Q: The target is a thioesterase superfamily protein from Boseongicola: MYPYFRALYFMAKARKMPKIGLYDWHVATHRAWPWDTDLFGELNHGRILTLFELDRWAATTRMGIVSHVIKQRLMFPVAGVSVRYRKRIPTWQTYRVQTRFVGFDDRFTYAEQSMWQGSTCMNHLLLRAAIKDKNGTIKPSDFLERNGYAAEQPPMPDWAQNWIDAEATRPWPPEGGPKIDN

The starting design is a 73-residue minibinder: MSEEIEELAELVDREYEEAMKEVKELRKVAESLPPKQRKIMEKMLDDMEEALKDFYELMKEIIAEMAEEEEKQ

In silico complex, binder last:
């Protein structure tokens, strides 16, 4: 279950930090609590996705977007994610999370995040999310215009664009699976 | 105040109550930890409780603003 109280906590802490622009890095330090770890005493790979989501809400708070979310009933359903897991983070150790929004296309907004201990990178995420309001899906460019943000975005990194291009060739629904008869 | 704003206000109250209930349960978990770990966890829970109260007050302010804006239309 998504821990709503933890999202509120992350957002409340973020309110006390300096404001950032839409594409600026949000950096926060956390601790690997026992309830976030698996039987091996390390952060669980699925829980890492939840922890990243909490810091996206923290970043959104620093950008001044939360009042738009509440007043417009905005949702940001995740539409895809790619994660590299290289090193695990043991229980009770501190780690740093870095979060930024990298850009958008005609359907999705994109974010990258990573967890670090010192100069060592433990994992890296690329994520895309739709934007929805009470009336349905809205284009990211319309979200920006509606809320008075500039249409310009930083250049999409080549590695992220390559992922986007590859995903465009992936069939939906999946092909070549077992036949399912009535 | 519209039914939509009233529903939001009730949701905010309910989520706050559930969050404080979770903090209370985590304090019970902390009681079973060794002294050093217990102090670390209790400090985080104190910070979390304070942050939740501050955010709850913010949500109430936003809801009041929405109600005032609706009355002017």
């Amino acid at each position: 279950m998504y821990p709503y109280f933890r999202a509120l906590y992350f957002m409340a802490k973020a309110r006390k930090m300096p404001k950032i622009g839409l594409y600026d890095w949000h950096v926060a330090t956390h601790r690997a609590w026992p309830w976030d770890t698996d039987l091996f005493g390390e952060l669980n790979h699925g829980r890492i996705l939840t922890l990243f989501e909490l810091d996206r809400w923290a970043a959104t708070t620093r950008m001044g977007i939360v009042s738009h979310v509440i007043k417009q009933r905005l949702m940001f359903p995740v539409a895809g994610v790619s994660v590299r897991y290289r090193k695990r983070i043991p229980t009770w150790q501190t780690y740093r999370v870095q979060t930024r929004f990298v850009g958008f296309d005609d359907r999705f907004t994109y974010a990258e995040q990573s967890m670090w201990q010192g100069s060592t990178c433990m994992n890296h995420l690329l994520l895309r999310a739709a934007i929805k309001d009470k009336n349905g899906t809205i284009k990211p460019s319309d979200f920006l215009e509606r809320n008075g943000y500039a249409a310009e975005q930083p250049p999409m990194p080549d590695w992220a664009q390559n992922w986007i291009d590859a995903e465009a060739t992936r069939p939906w629904p999946p092909e070549g699976g077992p036949k399912i008869d009535n | 105040m519209s039914e939509e704003i009233e529903e939001l206000a009730e949701l905010v109250d309910r989520e706050y109550e559930e969050a404080m209930k979770e903090v209370k349960e985590l304090r019970k978990v902390a009681e079973s930890l060794p002294p050093k770990q217990r102090k670390i966890m209790e400090k985080m829970l104190d910070d979390m409780e304070e942050a939740l109260k501050d955010f709850y007050e913010l949500m109430k302010e936003i809801i009041a603003e929405m109600a005032e804006e609706e009355e002017k239309q």

Where do they meet?

A: The binder's two helices lie against the target's helical face at F5, L8, Y9, A12, R15 and K16, while its connecting loop and nearby residues meet target W33, W35 and W92. All structures and binding effects here are computed predictions, not experimental findings. Each mutant alters the working design, the best binder so far, and replaces it only by improving on it.

Q: In helix 2, Q37 touches target W92, and M48 touches target F5 and Y9. What is the expected outcome of Q37I/M48L?

A: Probably diminished binding. No reliable pose emerges, so the contacts cannot say why.

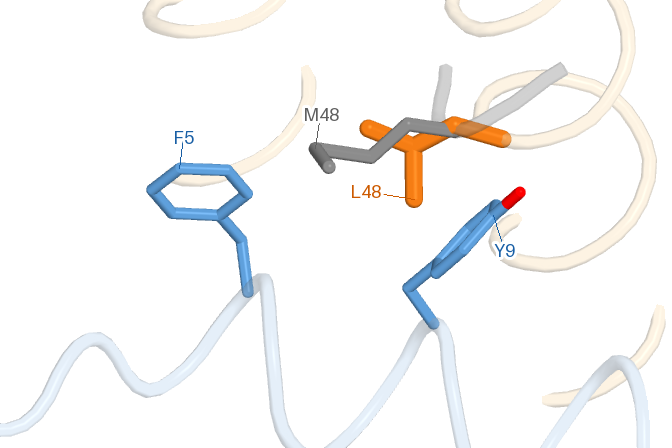
M48L beside target F5 and Y9, with the old side chain gray, the new one orange and target residues blue. In every panel, a dashed line is a polar contact in that particular model; the text follows the consensus of the predictions, so the two can differ.

Q: I40 rests on target R31, W33 and W92, and M59 on target I70. Is I40L/M59N expected to enhance or reduce affinity?

A: It is expected to reduce it, again with an uncertain pose. Polar asparagine may suit the target's isoleucine poorly.

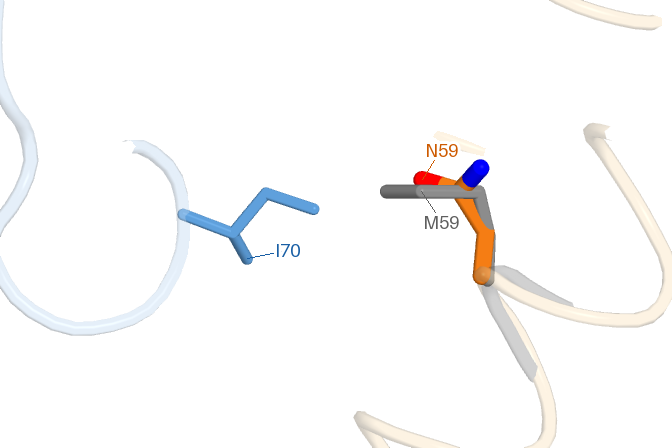
M59N beside target I70, with the mutant laid onto the earlier design's pose.

Q: E15, in helix 1, grazes target Y4, and M44 lies against target W33 and W35. Is E15Q/M44H predicted to bind more strongly or more weakly?

A: More strongly, so it becomes the working design. Q15 settles against Y4, and H44 meets target Y9 and W33. A flat, polar ring may suit those aromatics, though neither mutation is tested alone.

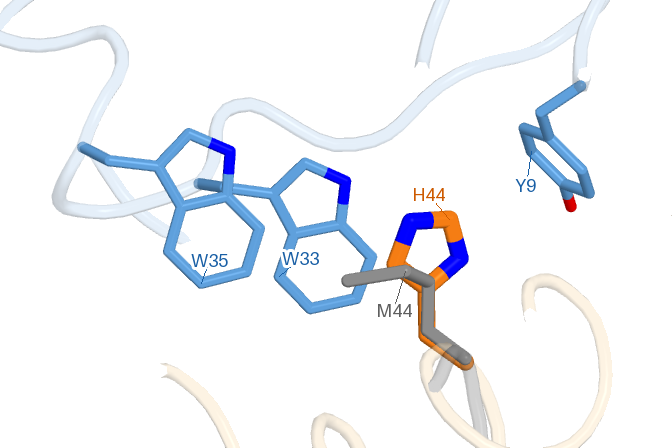
M44H with target Y9, W33 and W35.

Q: L52 touches target F5, L8 and Y9, and D54 forms a salt bridge with target K16. Is L52F/D54R bad news for predicted binding?

A: Yes, it is. F52 keeps the same partners, while R54 puts a positive charge near K16. Trading attraction for repulsion is the likely cost.

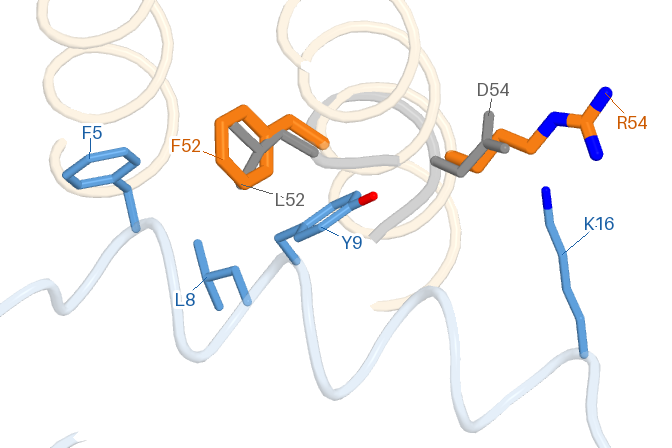
L52F/D54R with target F5, L8, Y9 and K16.

Q: E22 lies against target F5, and I40 against target R31 and W33. What should we expect from E22Q/I40L?

A: Probably unchanged binding. Q22 still touches F5, suggesting the charge is dispensable, and L40 keeps only R31. That tolerance hints that M59N caused the earlier loss, although the background differs.

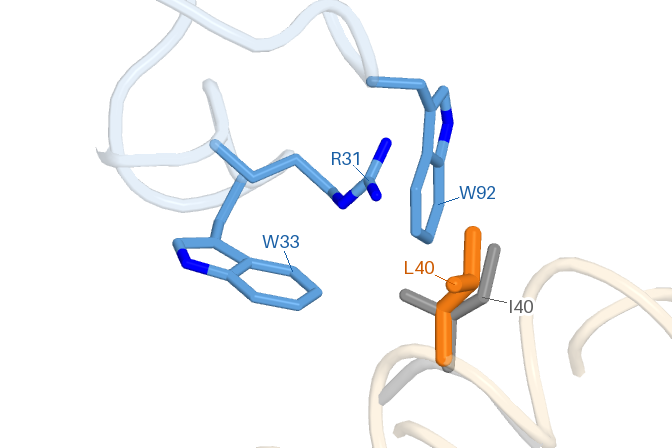
I40L with target R31, W33 and W92.

Q: L33, in the loop, and Q37 both touch target W92. Should L33Y/Q37E raise or lower affinity?

A: It is expected to raise it, and both mutations carry forward. Y33 reaches target P34 as well as W92, E37 stays on W92, and binder M41 gains target W33. Broader coverage of these rings may help.

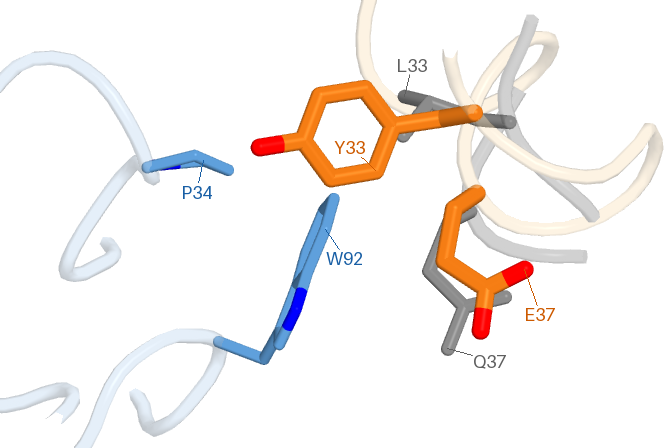
L33Y/Q37E with target P34 and W92.

Q: I40 now touches target W33, and E69 only brushes target K71. Is I40V/E69Q a stronger or weaker binder in the model?

A: Neither; it is about equivalent. V40 touches target R31 and W33, so a smaller branched residue seems sufficient. Q69 gives up a contact that was already marginal.

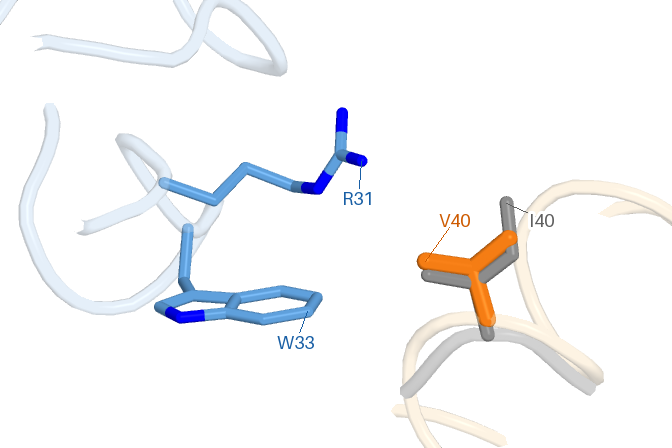
I40V with target R31 and W33.

Q: In helix 1, E4 skims target R73 and K134, and V23 touches target F5. Does E4L/V23A spell trouble for predicted binding?

A: Yes. L4 skims target K71 and R73, and A23 still meets F5. Despite new contacts elsewhere, binder D47 loses its hydrogen bond to target Y9 and salt bridge to target K13, which may explain the decline.

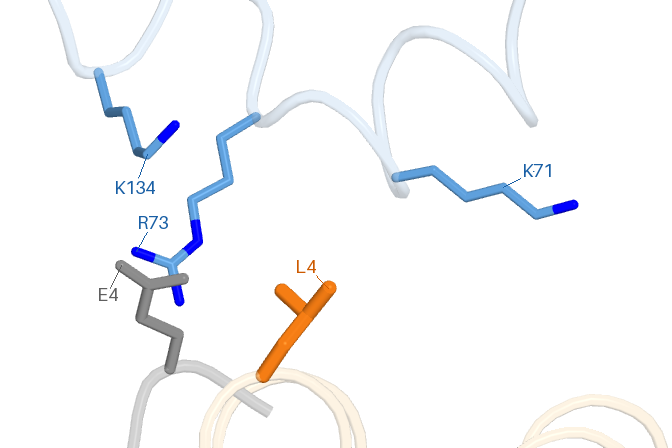
E4L with target K71, R73 and K134.

Q: Y33 covers target P34 and W92, and I40 touches target W33. What is the forecast for Y33V/I40V?

A: Probably no change. V33 has no lasting contact, V40 touches target R31 and W33, and binder V29 gains target W35. The tyrosine appears unnecessary for the earlier gain.

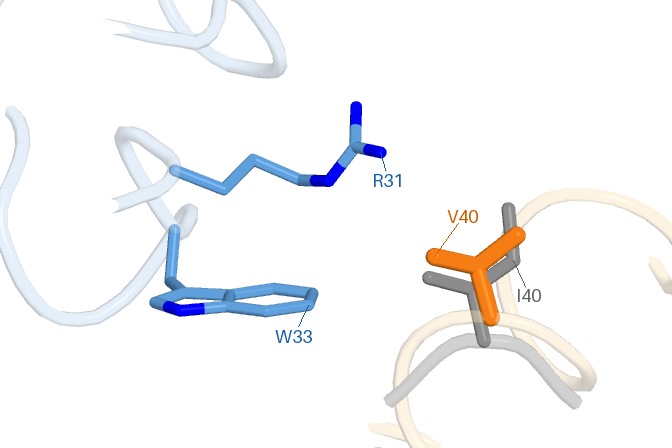
I40V with target R31 and W33.

Q: A19 touches target F5, K43 has no regular partner, and F55 spans target L8, M11, A12 and R15. Is A19S/K43A/F55L expected to enhance or reduce affinity?

A: To enhance it, and all three are kept. S19 stays on F5, A43 remains free, and L55 touches just L8 and A12. Leucine may fit there more neatly, but the contacts do not clearly explain the gain.

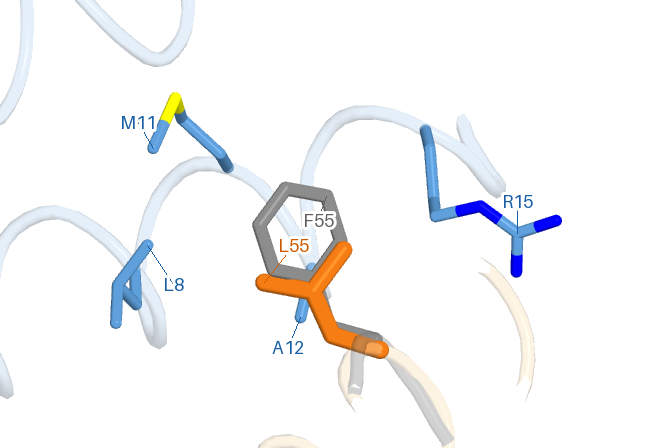
F55L with target L8, M11, A12 and R15.

Q: E37 touches target W92, L52 target L8 and Y9, and L55 target L8 and A12. Is E37I/L52N/L55W predicted to be stronger or weaker?

A: Far weaker. I37 stays on W92, N52 hydrogen-bonds to the backbone of target F5, and W55 extends to target M11, R15 and V66. The added contacts may not offset placing an amide and a bulky ring where leucines fitted.

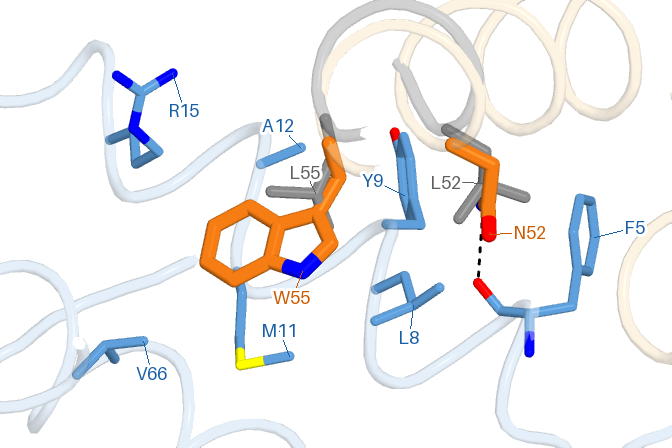
L55W and L52N with target F5, L8, Y9, M11, A12, R15 and V66.

Q: V23 touches target F5, M41 target W33, P34, W35 and W92, and L58 target R15. Is V23K/M41I/L58Q bad news in the model?

A: Yes, predicted binding falls sharply. K23 hardly reaches F5, I41 loses P34, and binder L45 loses W35, though Q58 hydrogen-bonds to R15. Poorer packing on both aromatic patches is a plausible cause.

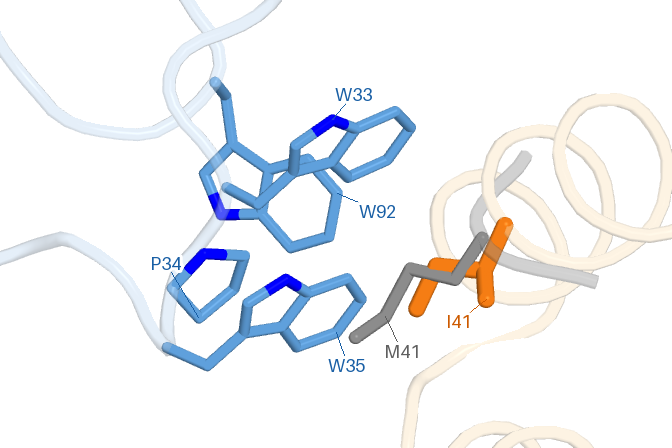
M41I with target W33, P34, W35 and W92.

Q: Binder L8 grazes target I70, and Y33 covers target P34 and W92. What is expected of L8A/Y33I?

A: Probably similar binding. A8 makes no lasting contact and I33 keeps only W92, again suggesting that position 33 is permissive.

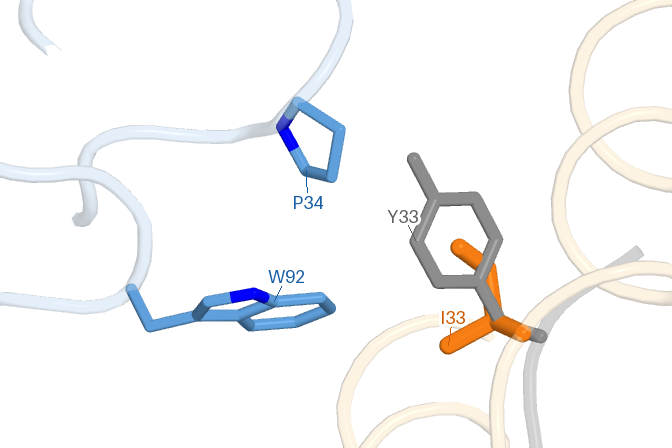
Y33I with target P34 and W92.

Q: Neither D54 nor Y56 currently has a steady target partner. Should D54E/Y56F raise or lower affinity?

A: It is expected to raise it, giving a new working design. E54 forms a salt bridge with target K16, while F56 and binder Q15 meet target L8. Glutamate's longer reach and the loss of tyrosine's hydroxyl could both contribute.

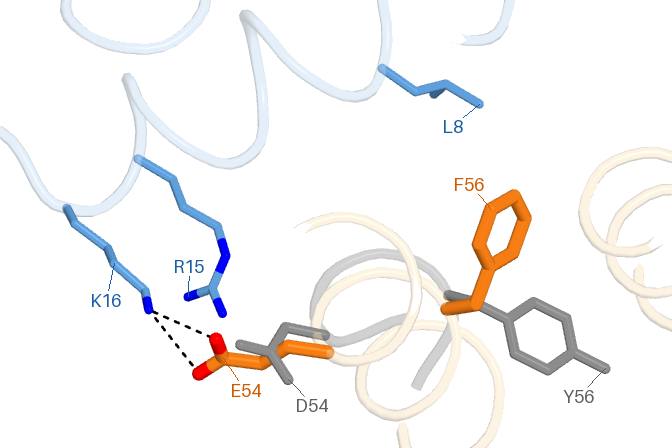
D54E/Y56F with target L8, R15 and K16.

Q: E4 has no regular partner, and L45 touches target W35. Is E4Q/L45I modelled as stronger or weaker?

A: Neither. Q4 remains free and I45 keeps W35, which seems to accept either hydrophobic shape.

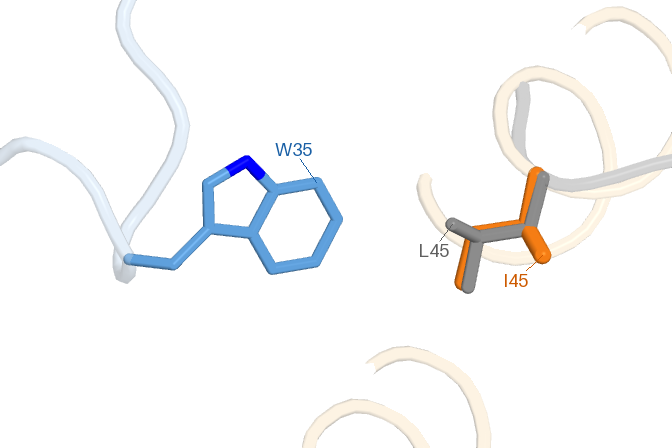
L45I beside target W35.

Q: L26 touches target F5 and W35, E37 target W92, and L55 target L8 and A12. Is L26R/E37D/L55Q bad news for predicted binding?

A: Yes. All three keep those partners, and Q55 adds a hydrogen bond to target R15, but R26 sits near target R6. Repulsion and polar groups on hydrophobic surfaces probably outweigh that bond.

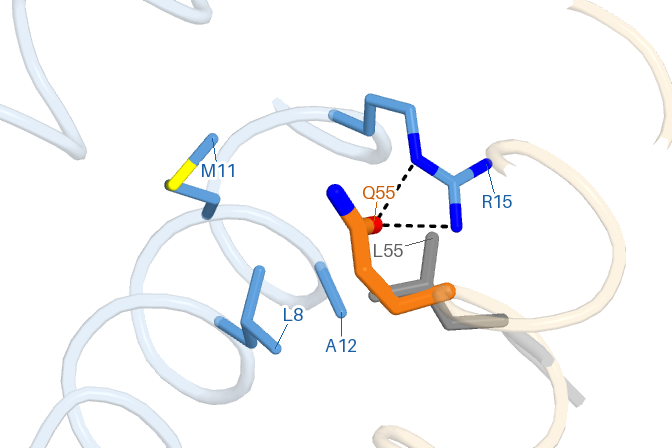
L55Q with target L8, M11, A12 and R15.

Q: Which design is best overall?

A: The one combining E15Q/M44H, L33Y/Q37E, A19S/K43A/F55L and D54E/Y56F. It has a confidently modelled interface and is predicted to bind far better than the start: MSEEIEELAELVDRQYEESMKEVKELRKVAESYPPKERKIMEAHLDDMEEALKELFELMKEIIAEMAEEEEKQ

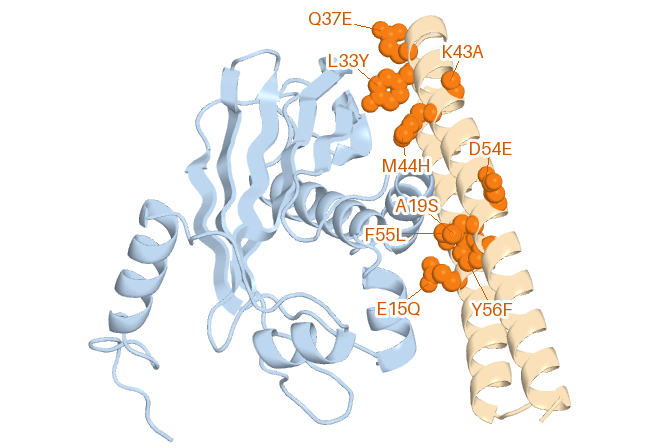
The final complex, with the target pale blue, the binder pale orange and side chains that differ from the start as orange spheres.

Q: What does this target want from a binder?

A: The predictions favor hydrophobic side chains on two patches. Binder V23, L26, M48, L52, L55 and F56 cover target F5, L8, Y9 and A12, while M41 and L45 meet the tryptophan patch, with H44 linking target Y9 and W33. They also favor the acids D47 and E54 opposite target K13 and K16. Binder positions 33 and 40 tolerate several hydrophobic shapes.

Since mutations come in groups, individual blame is inferred. The choices to avoid appear to be positive charge at binder 26 or 54, alanine or lysine at 23, and large rings or polar amides at 52 and 55, even when they add contacts.